The binder covered a largely helical surface of a TetR/AcrR family transcriptional regulator from Alphaproteobacteria, where nonpolar side chains lay among charged and polar ones. Every structure and binding outcome here was computed, and none was checked by experiment.

Target sequence: MTRKLAKSAISQKRVLDAAAKIFRDYGYAGTTMRTIADEANLKAGSIYYHYKSKDELISAVLDIGMHAVLDTVNSALAALPADADVRLRIETAIRAHLSAIIDIGDYTLATRRVIGQVPEAIRAQNMRLRDSYASLWQAILVDAQKRGEFRADANITLSRLFILGALNWTVEWFKPGGRTIDEVAHEFAAVVLDGLGKPDSAKPKAAPAKARATPRITV

Starting binder, a nanobody of 119 residues: QVQLQESGGGLVQSGGSLRLSCAASRNISSSYSFGWYRQAPGNQRELVASIFYMGVTFYVDSVKGRFTISRDIAENTVYLQMNSLNPEDTAVYYCKGFAIVDGIALLYWGKGTQVTVSS

The predicted pose of the binder on its target:
Amino acid sequence: MTRKLAKSAISQKRVLDAAAKIFRDYGYAGTTMRTIADEANLKAGSIYYHYKSKDELISAVLDIGMHAVLDTVNSALAALPADADVRLRIETAIRAHLSAIIDIGDYTLATRRVIGQVPEAIRAQNMRLRDSYASLWQAILVDAQKRGEFRADANITLSRLFILGALNWTVEWFKPGGRTIDEVAHEFAAVVLDGLGKPDSAKPKAAPAKARATPRITV
Amino acid sequence: QVQLQESGGGLVQSGGSLRLSCAASRNISSSYSFGWYRQAPGNQRELVASIFYMGVTFYVDSVKGRFTISRDIAENTVYLQMNSLNPEDTAVYYCKGFAIVDGIALLYWGKGTQVTVSS
């Protein structure tokens, strides 16, 4: 029973992984079911068992890419202790997002390559799913503001767009062998929570003129 | 294979209510996200509502204020309460889950349940 289910799921995964790679490399117009079958080392009939058209297949690739990110972030947050503070929750969400888009890199890059090329119905469906994921981030940031971790006048919608834009762009510049995902996530969380400015520069009282040294940035 | 089973569809008059249920197999953890989708004849499946950890929800504009998604973690079941139904809500409703089974990440769909709203 389990081996039978795993065999079909393994075949479907091979098709999807091959499709992501081929769509990444050749775009929507340059991809055919045959090139995907060749990449998966499967007969074309095996692909048609799972997906009846290129459009059904690219829709599945886009959906898998988005759900992998959404579920990785959701699961990482759900695994935190109930008393996890806002800093830990935001850094966890950032790290999980970055890890997911890098781990499924072919799916992420395929999406970026093809999203402007696919039929409108497929694009619209992807956008609704992205809006759904945005609601998770909206809730995290609204909660952080309600707990006093952000300024009361901070624009949460704009902050969310800024954060997700920065996270999503990492697929374009992140390289193995340089900074780790953990290092990038830690720094991004610090920007979100602390900004780049020194918090003390705006409010110190009564300190002698030479009381404070400017910290050096370490990364 | 992970299985999702929808129930609760049927025929209802405009203005009426229905409650859909989606039961997931025991291989799906409480940390999974779930969604309800619908498909009218001739259209693609479209997202209707999602639920995430800590009860965070999303609704498409056409159902906001009328539909409520909820989750019973102990029963691994997701519900869609549909109030103030109108004929445009007529569709087959699908539950969608994301699961990792034996290290394989896949999307799973239920078989669907028909909702028909008469004028």

Numbering runs sequentially along each chain rather than by an antibody scheme, and swaps always refer to the binder. At the start, its CDR1 loop hydrogen-bonded to target D71 and N74. CDR2 lay across target L70, L77, S132 and L136, while CDR3 covered target I64 and H67 and formed a salt bridge with D63. This design was the first running best.

## Candidate 1

The way I see it, F52W with Y53I and L107S was a predicted loss for binding. Binder F52 had rested against target L70, S132 and L136, Y53 against target L77 and A78, and L107 against target D63, I64 and H67. The variant could not be placed reliably, so its new contacts were unknown.

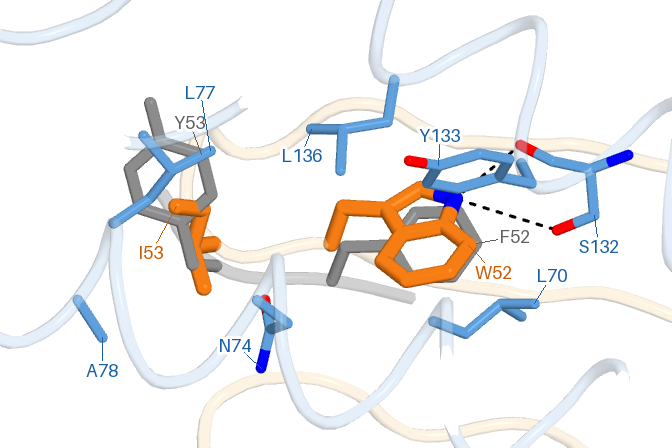
F52W and Y53I near target L70, L77 and L136, with old side chains gray, new ones orange and target residues blue. Throughout, dashed lines are the polar contacts of just the one model drawn; the text goes by what most predictions agree on, which may be fewer bonds.

## Candidate 2

Taken together, S31L, Y53S and F58H appeared to strongly disfavor predicted binding. No dependable pose emerged. Serine gave up the ring that had covered target L77 and A78, and histidine put a more polar ring where binder F58 had met target D131 and S132. Either might have mattered, as might the leucine in CDR1.

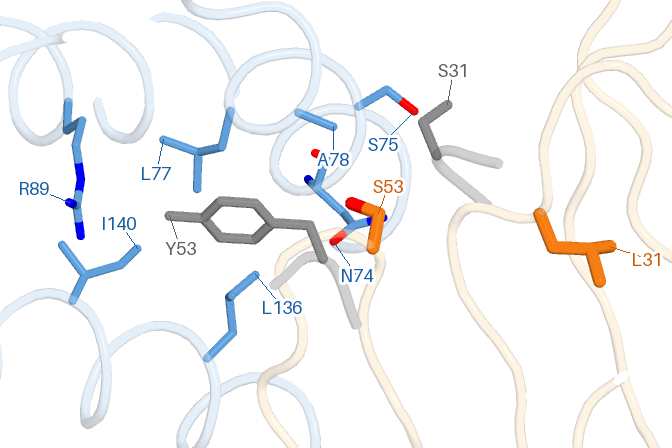
Y53S and S31L, laid onto the earlier pose, near target N74, L77 and A78.

## Candidate 3

With S50D, T57E and L107F made, recognition of the target was expected to deteriorate. Binder S50 had hydrogen-bonded to target S132, while T57 only grazed target S135. Two new acids in CDR2, which lay near target D131, may have been unwelcome, but the pose was too uncertain to tell.

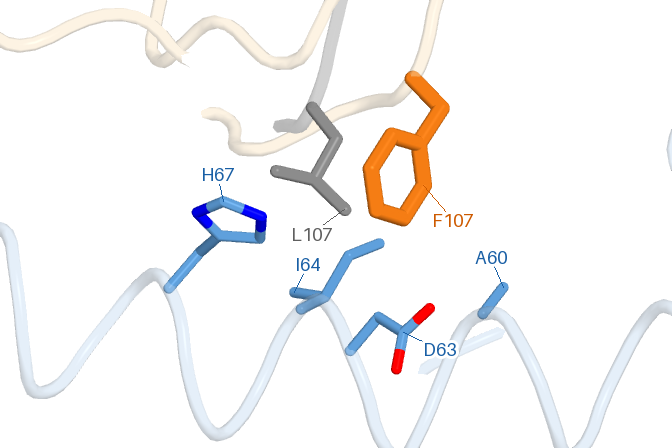
L107F beside target D63, I64 and H67.

## Candidate 4

F52P, F98I and I104T likely made a far looser binder than the running best, and the model found no convincing placement. Two aromatic rings disappeared, including binder F98 from against target H67, A68 and D71. Proline may also have distorted CDR2, and threonine offered less nonpolar surface to target K13.

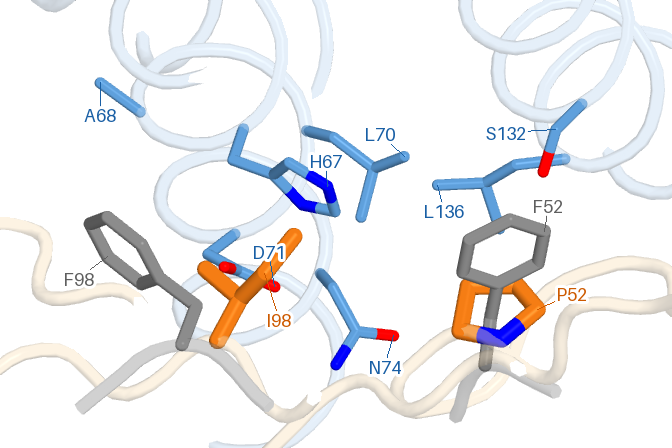
F98I and F52P, laid onto the earlier pose, near target H67, L70 and L136.

## Candidate 5

What Y32L, F52Q and L107F did to predicted binding was reduce it sharply. Binder Y32 had merely brushed target N74, whereas F52 had touched two target leucines, L70 and L136. A polar amide plausibly suited them poorly, though no trustworthy pose was available to show it.

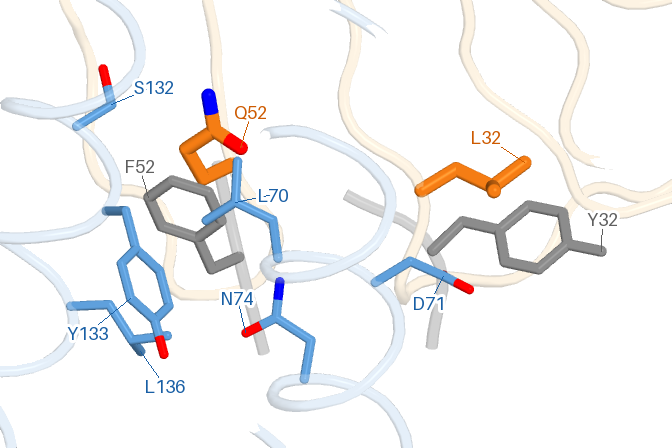
F52Q and Y32L near target L70, N74 and L136.

## Candidate 6

As I read it, Y32R was a predicted gain for binding. This CDR1 residue only skimmed target N74 both before and after, so the contacts did not explain the result. A positive charge near target D71 may have helped. The swap entered the running best.

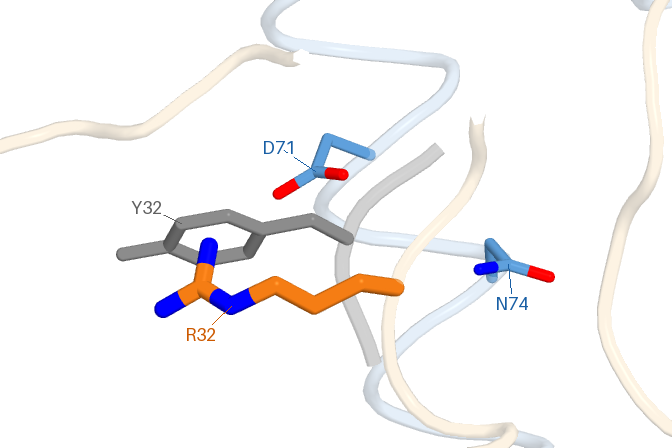
Y32R beside target D71 and N74.

## Candidate 7

Taken on its own, Y53V appeared to strongly disfavor predicted binding. The tyrosine had contacted target L77, A78 and L136 while its backbone hydrogen-bonded to N74. With valine the pose became uncertain, suggesting that this design needed the larger side chain's coverage of that nonpolar patch.

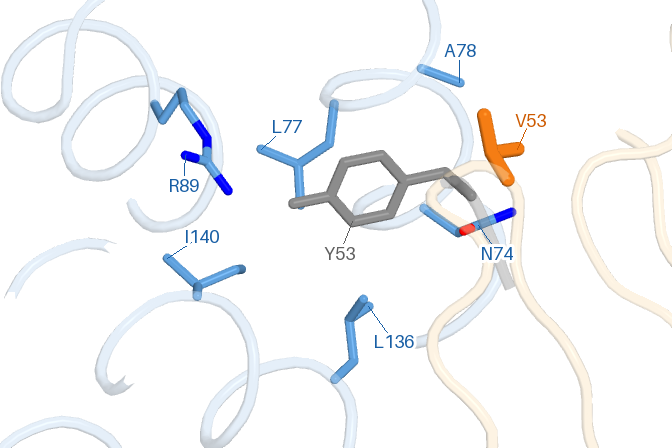
Y53V, laid onto the earlier pose, near target L77, A78 and L136.

## Candidate 8

Once M54F, V56Y and F58H were made, recognition was expected to deteriorate badly. Binder M54 had lacked a steady contact, V56 had met target L136 and A139, and F58 had spanned target D131, S132 and S135. F58H had now appeared in two variants without a reliable pose, though never alone.

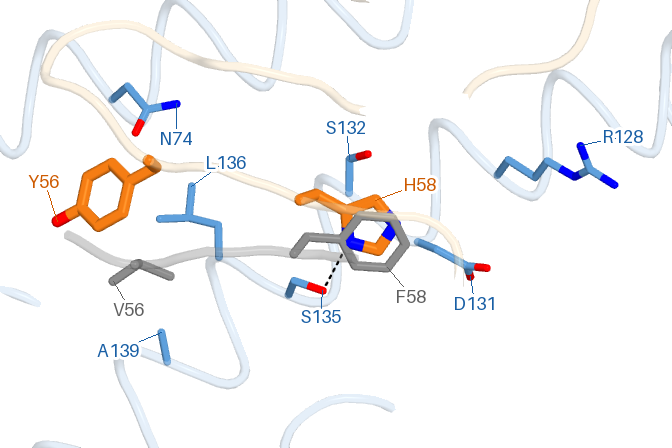
F58H and V56Y near target D131, S132, L136 and A139.

## Candidate 9

S33N, F52L and F58L likely made the binder much looser than the running best, with no credible pose. Binder S33 had only fringed target L70, D71 and N74. The two leucines kept CDR2 nonpolar but lacked the flat faces that had flanked target S132, so shape may have mattered as well as hydrophobicity.

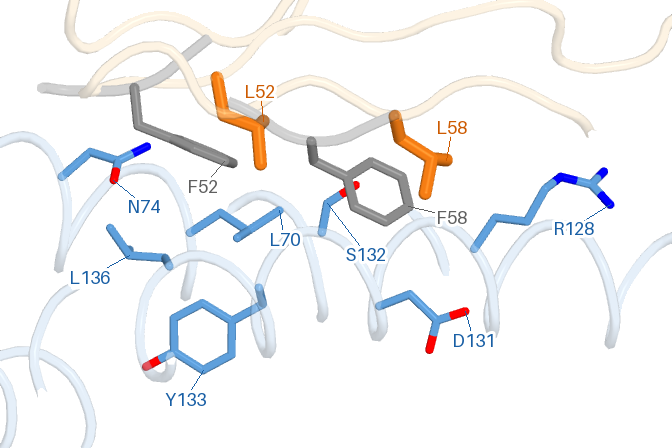
F52L and F58L near target L70, S132 and L136.

## Candidate 10

The effect of R32Q, M54N and L107I on predicted binding was a steep drop. Glutamine removed the helpful arginine, asparagine made a noncontacting position polar, and isoleucine reshaped the side chain against target H67. Without a settled pose, the lost arginine was only a suspect.

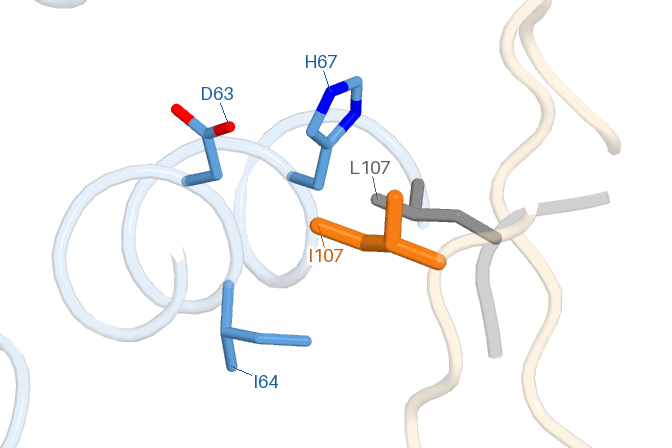
L107I beside target D63, I64 and H67.

## Candidate 11

To my eye, S31N with F34V and V56Y was a predicted gain for binding. Binder Y56 kept valine's contacts with target L136 and A139 and added a hydrogen bond to D143, a natural partner for its hydroxyl. The backbone hydrogen bond from binder position 31 moved from target S75 to N74, and N31 also touched target A78. Position 34 stayed out of steady contact, while binder R32 gained a salt bridge with target D71. No swap was isolated, and all three were carried forward.

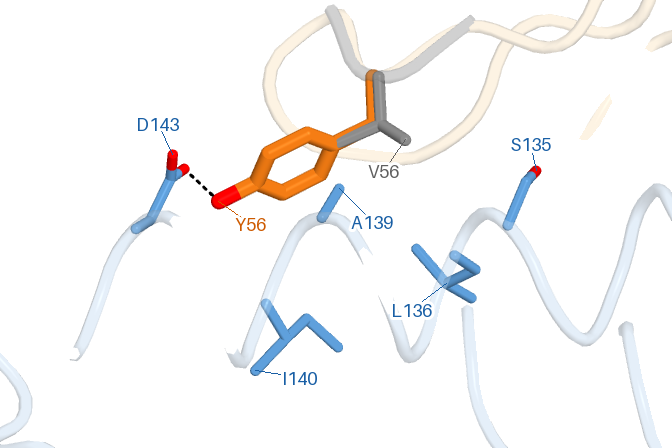
V56Y beside target L136, A139 and D143.

## Candidate 12

Taken together, Y53V, M54F and A105F appeared to favor predicted binding. Binder V53 lost target L136 but kept N74, L77 and A78. Binder F54 reached target L77 and R89, where methionine had made no steady contact. In CDR3, A105 had met target I64, and F105 extended to target K13, I104 and Y107 as well.

Y53V alone had fared badly in an earlier background, so the added rings may have compensated for the missing tyrosine. All three swaps joined the running best.

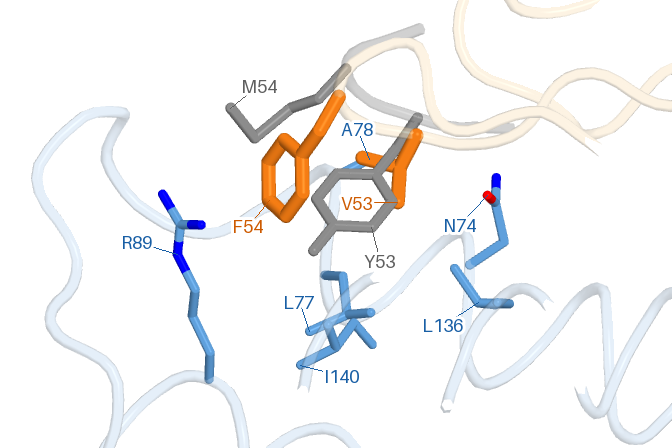
Y53V and M54F near target L77, A78 and R89.

## Candidate 13

With F54L, I104M and F105Y in place, recognition was expected to deteriorate markedly. Binder L54 lost target L77 and only grazed R89. Binder M104 kept target A9 and I10, and Y105 kept target I64, I104 and Y107, but both lost target K13. Thinner coverage of L77 and of the lysine, whose stem is nonpolar, may have been the cost.

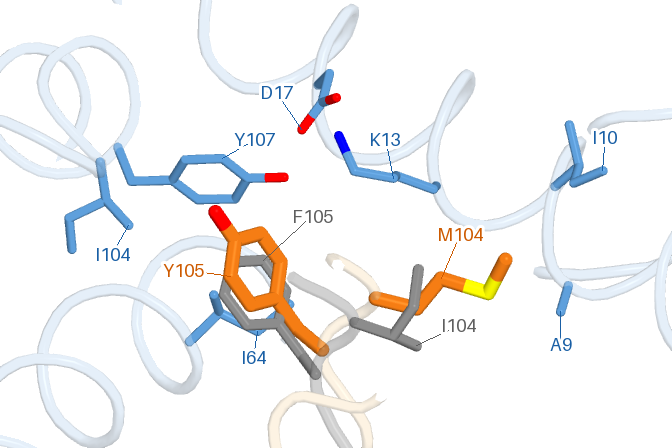
F105Y and I104M near target K13, I64 and Y107.

## Candidate 14

Y56M, F98M and F105Y likely made a far looser binder than the running best, and the pose shifted. Binder M56 retained only target L136, with no hydroxyl for D143. Binder M98 lost target I64 and A68, and Y105 was left with glancing contacts. The flexible methionines perhaps located the loops less firmly than rings had.

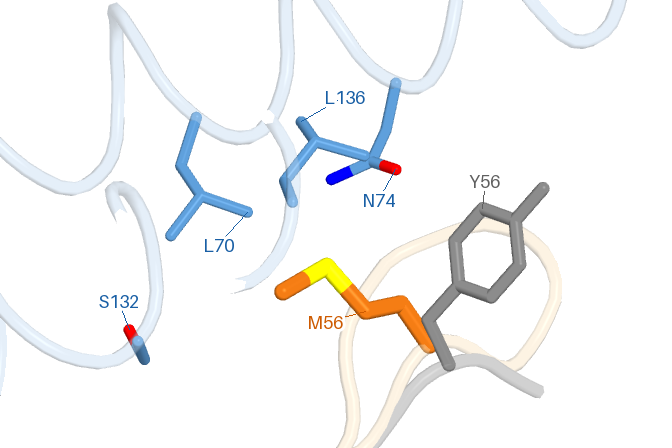
Y56M near target L70, S132 and L136, with the old binder laid onto the new pose.

## Candidate 15

What N31S, I104T and F105T did to modelled binding was reduce it greatly. Binder S31 made backbone hydrogen bonds to target N74 and S75 but no longer touched A78. Binder T104 lost target A9 and I10, and T105 only brushed target I64. Threonine seemed too short and polar for this end of the site.

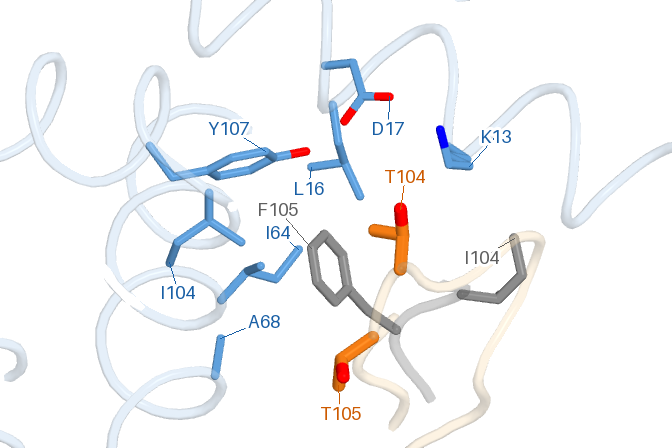
F105T and I104T near target K13, I64 and Y107.

## Candidate 16

In my view, F52I with Y56K and F105V was a large predicted loss for binding. Three aromatic anchors went at once, and no reliable pose remained. Lysine could in principle have paired with target D143, but was probably a poor substitute for a ring over target L136, A139 and I140.

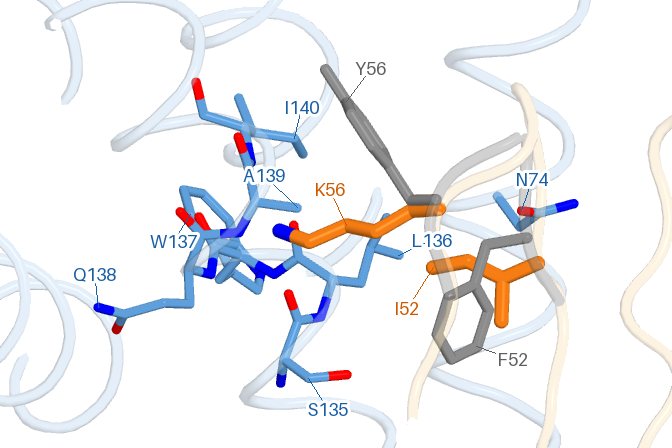
Y56K and F52I, laid onto the earlier pose, near target L136, A139 and I140.

## Candidate 17

As a set, S50R, F105L and L106W appeared to strongly disfavor predicted binding. Binder R50 still hydrogen-bonded to target S132 and added contacts with H67 and L70, but binder K96 lost its own hydrogen bond to target H67. Binder L105 held only target I64, and W106, like the leucine before it, found no steady partner. Arginine's new contacts apparently could not offset the losses.

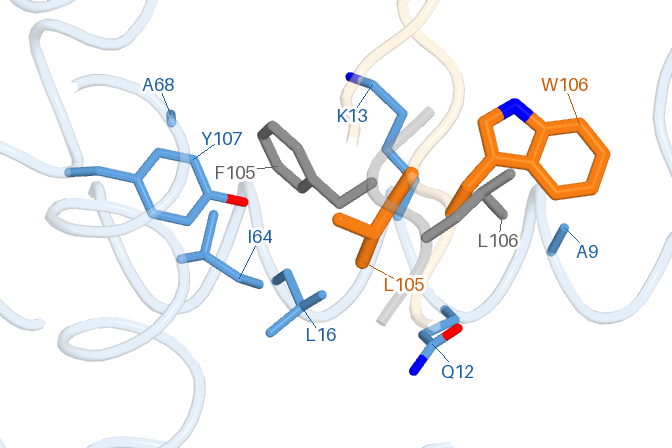
F105L and L106W near target K13, I64 and Y107.

## The overall best

Candidate 12 was the overall best, carrying S31N, Y32R, F34V, Y53V, M54F, V56Y and A105F. Its interface was modelled with confidence, and its predicted binding was far better than the start's.

Final sequence: QVQLQESGGGLVQSGGSLRLSCAASRNISSNRSVGWYRQAPGNQRELVASIFVFGYTFYVDSVKGRFTISRDIAENTVYLQMNSLNPEDTAVYYCKGFAIVDGIFLLYWGKGTQVTVSS

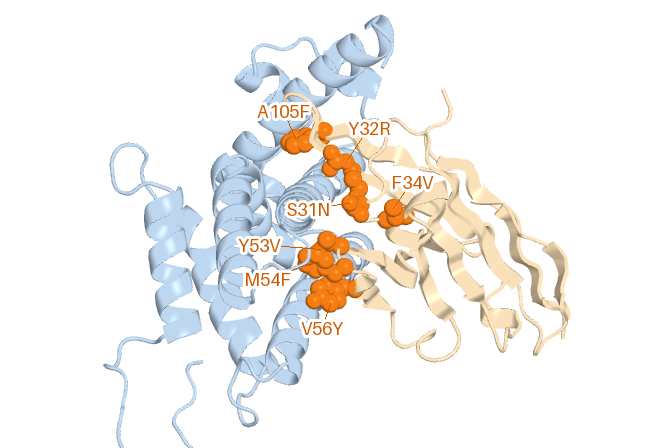
The final complex, with the target pale blue, the binder pale orange and side chains that differ from the start as orange spheres.

## What this target wants

The predictions favored aromatic side chains spread across the helices. In CDR2, these were F52 against target L70 and L136, F54 against target L77 and R89, and F58 over target D131, S132 and S135. Binder Y56 covered target L136, A139 and I140 while hydrogen-bonding to D143. In CDR3, F98 lay over target H67 and A68, and F105 met target K13, I64 and Y107, with binder I104 covering target A9, I10 and K13.

The favored polar contacts paired binder R32 with target D71, binder K96 with target D63, and binder S50 with target S132. The backbones of binder positions 31 and 53 held target N74.

The predictions argued against shrinking the aromatic anchors or making them more polar, even by one hydroxyl at position 105, although those swaps always came in groups. Position 53 was the exception: valine was disfavored alone but accommodated in a design with rings at 54, 56 and 105.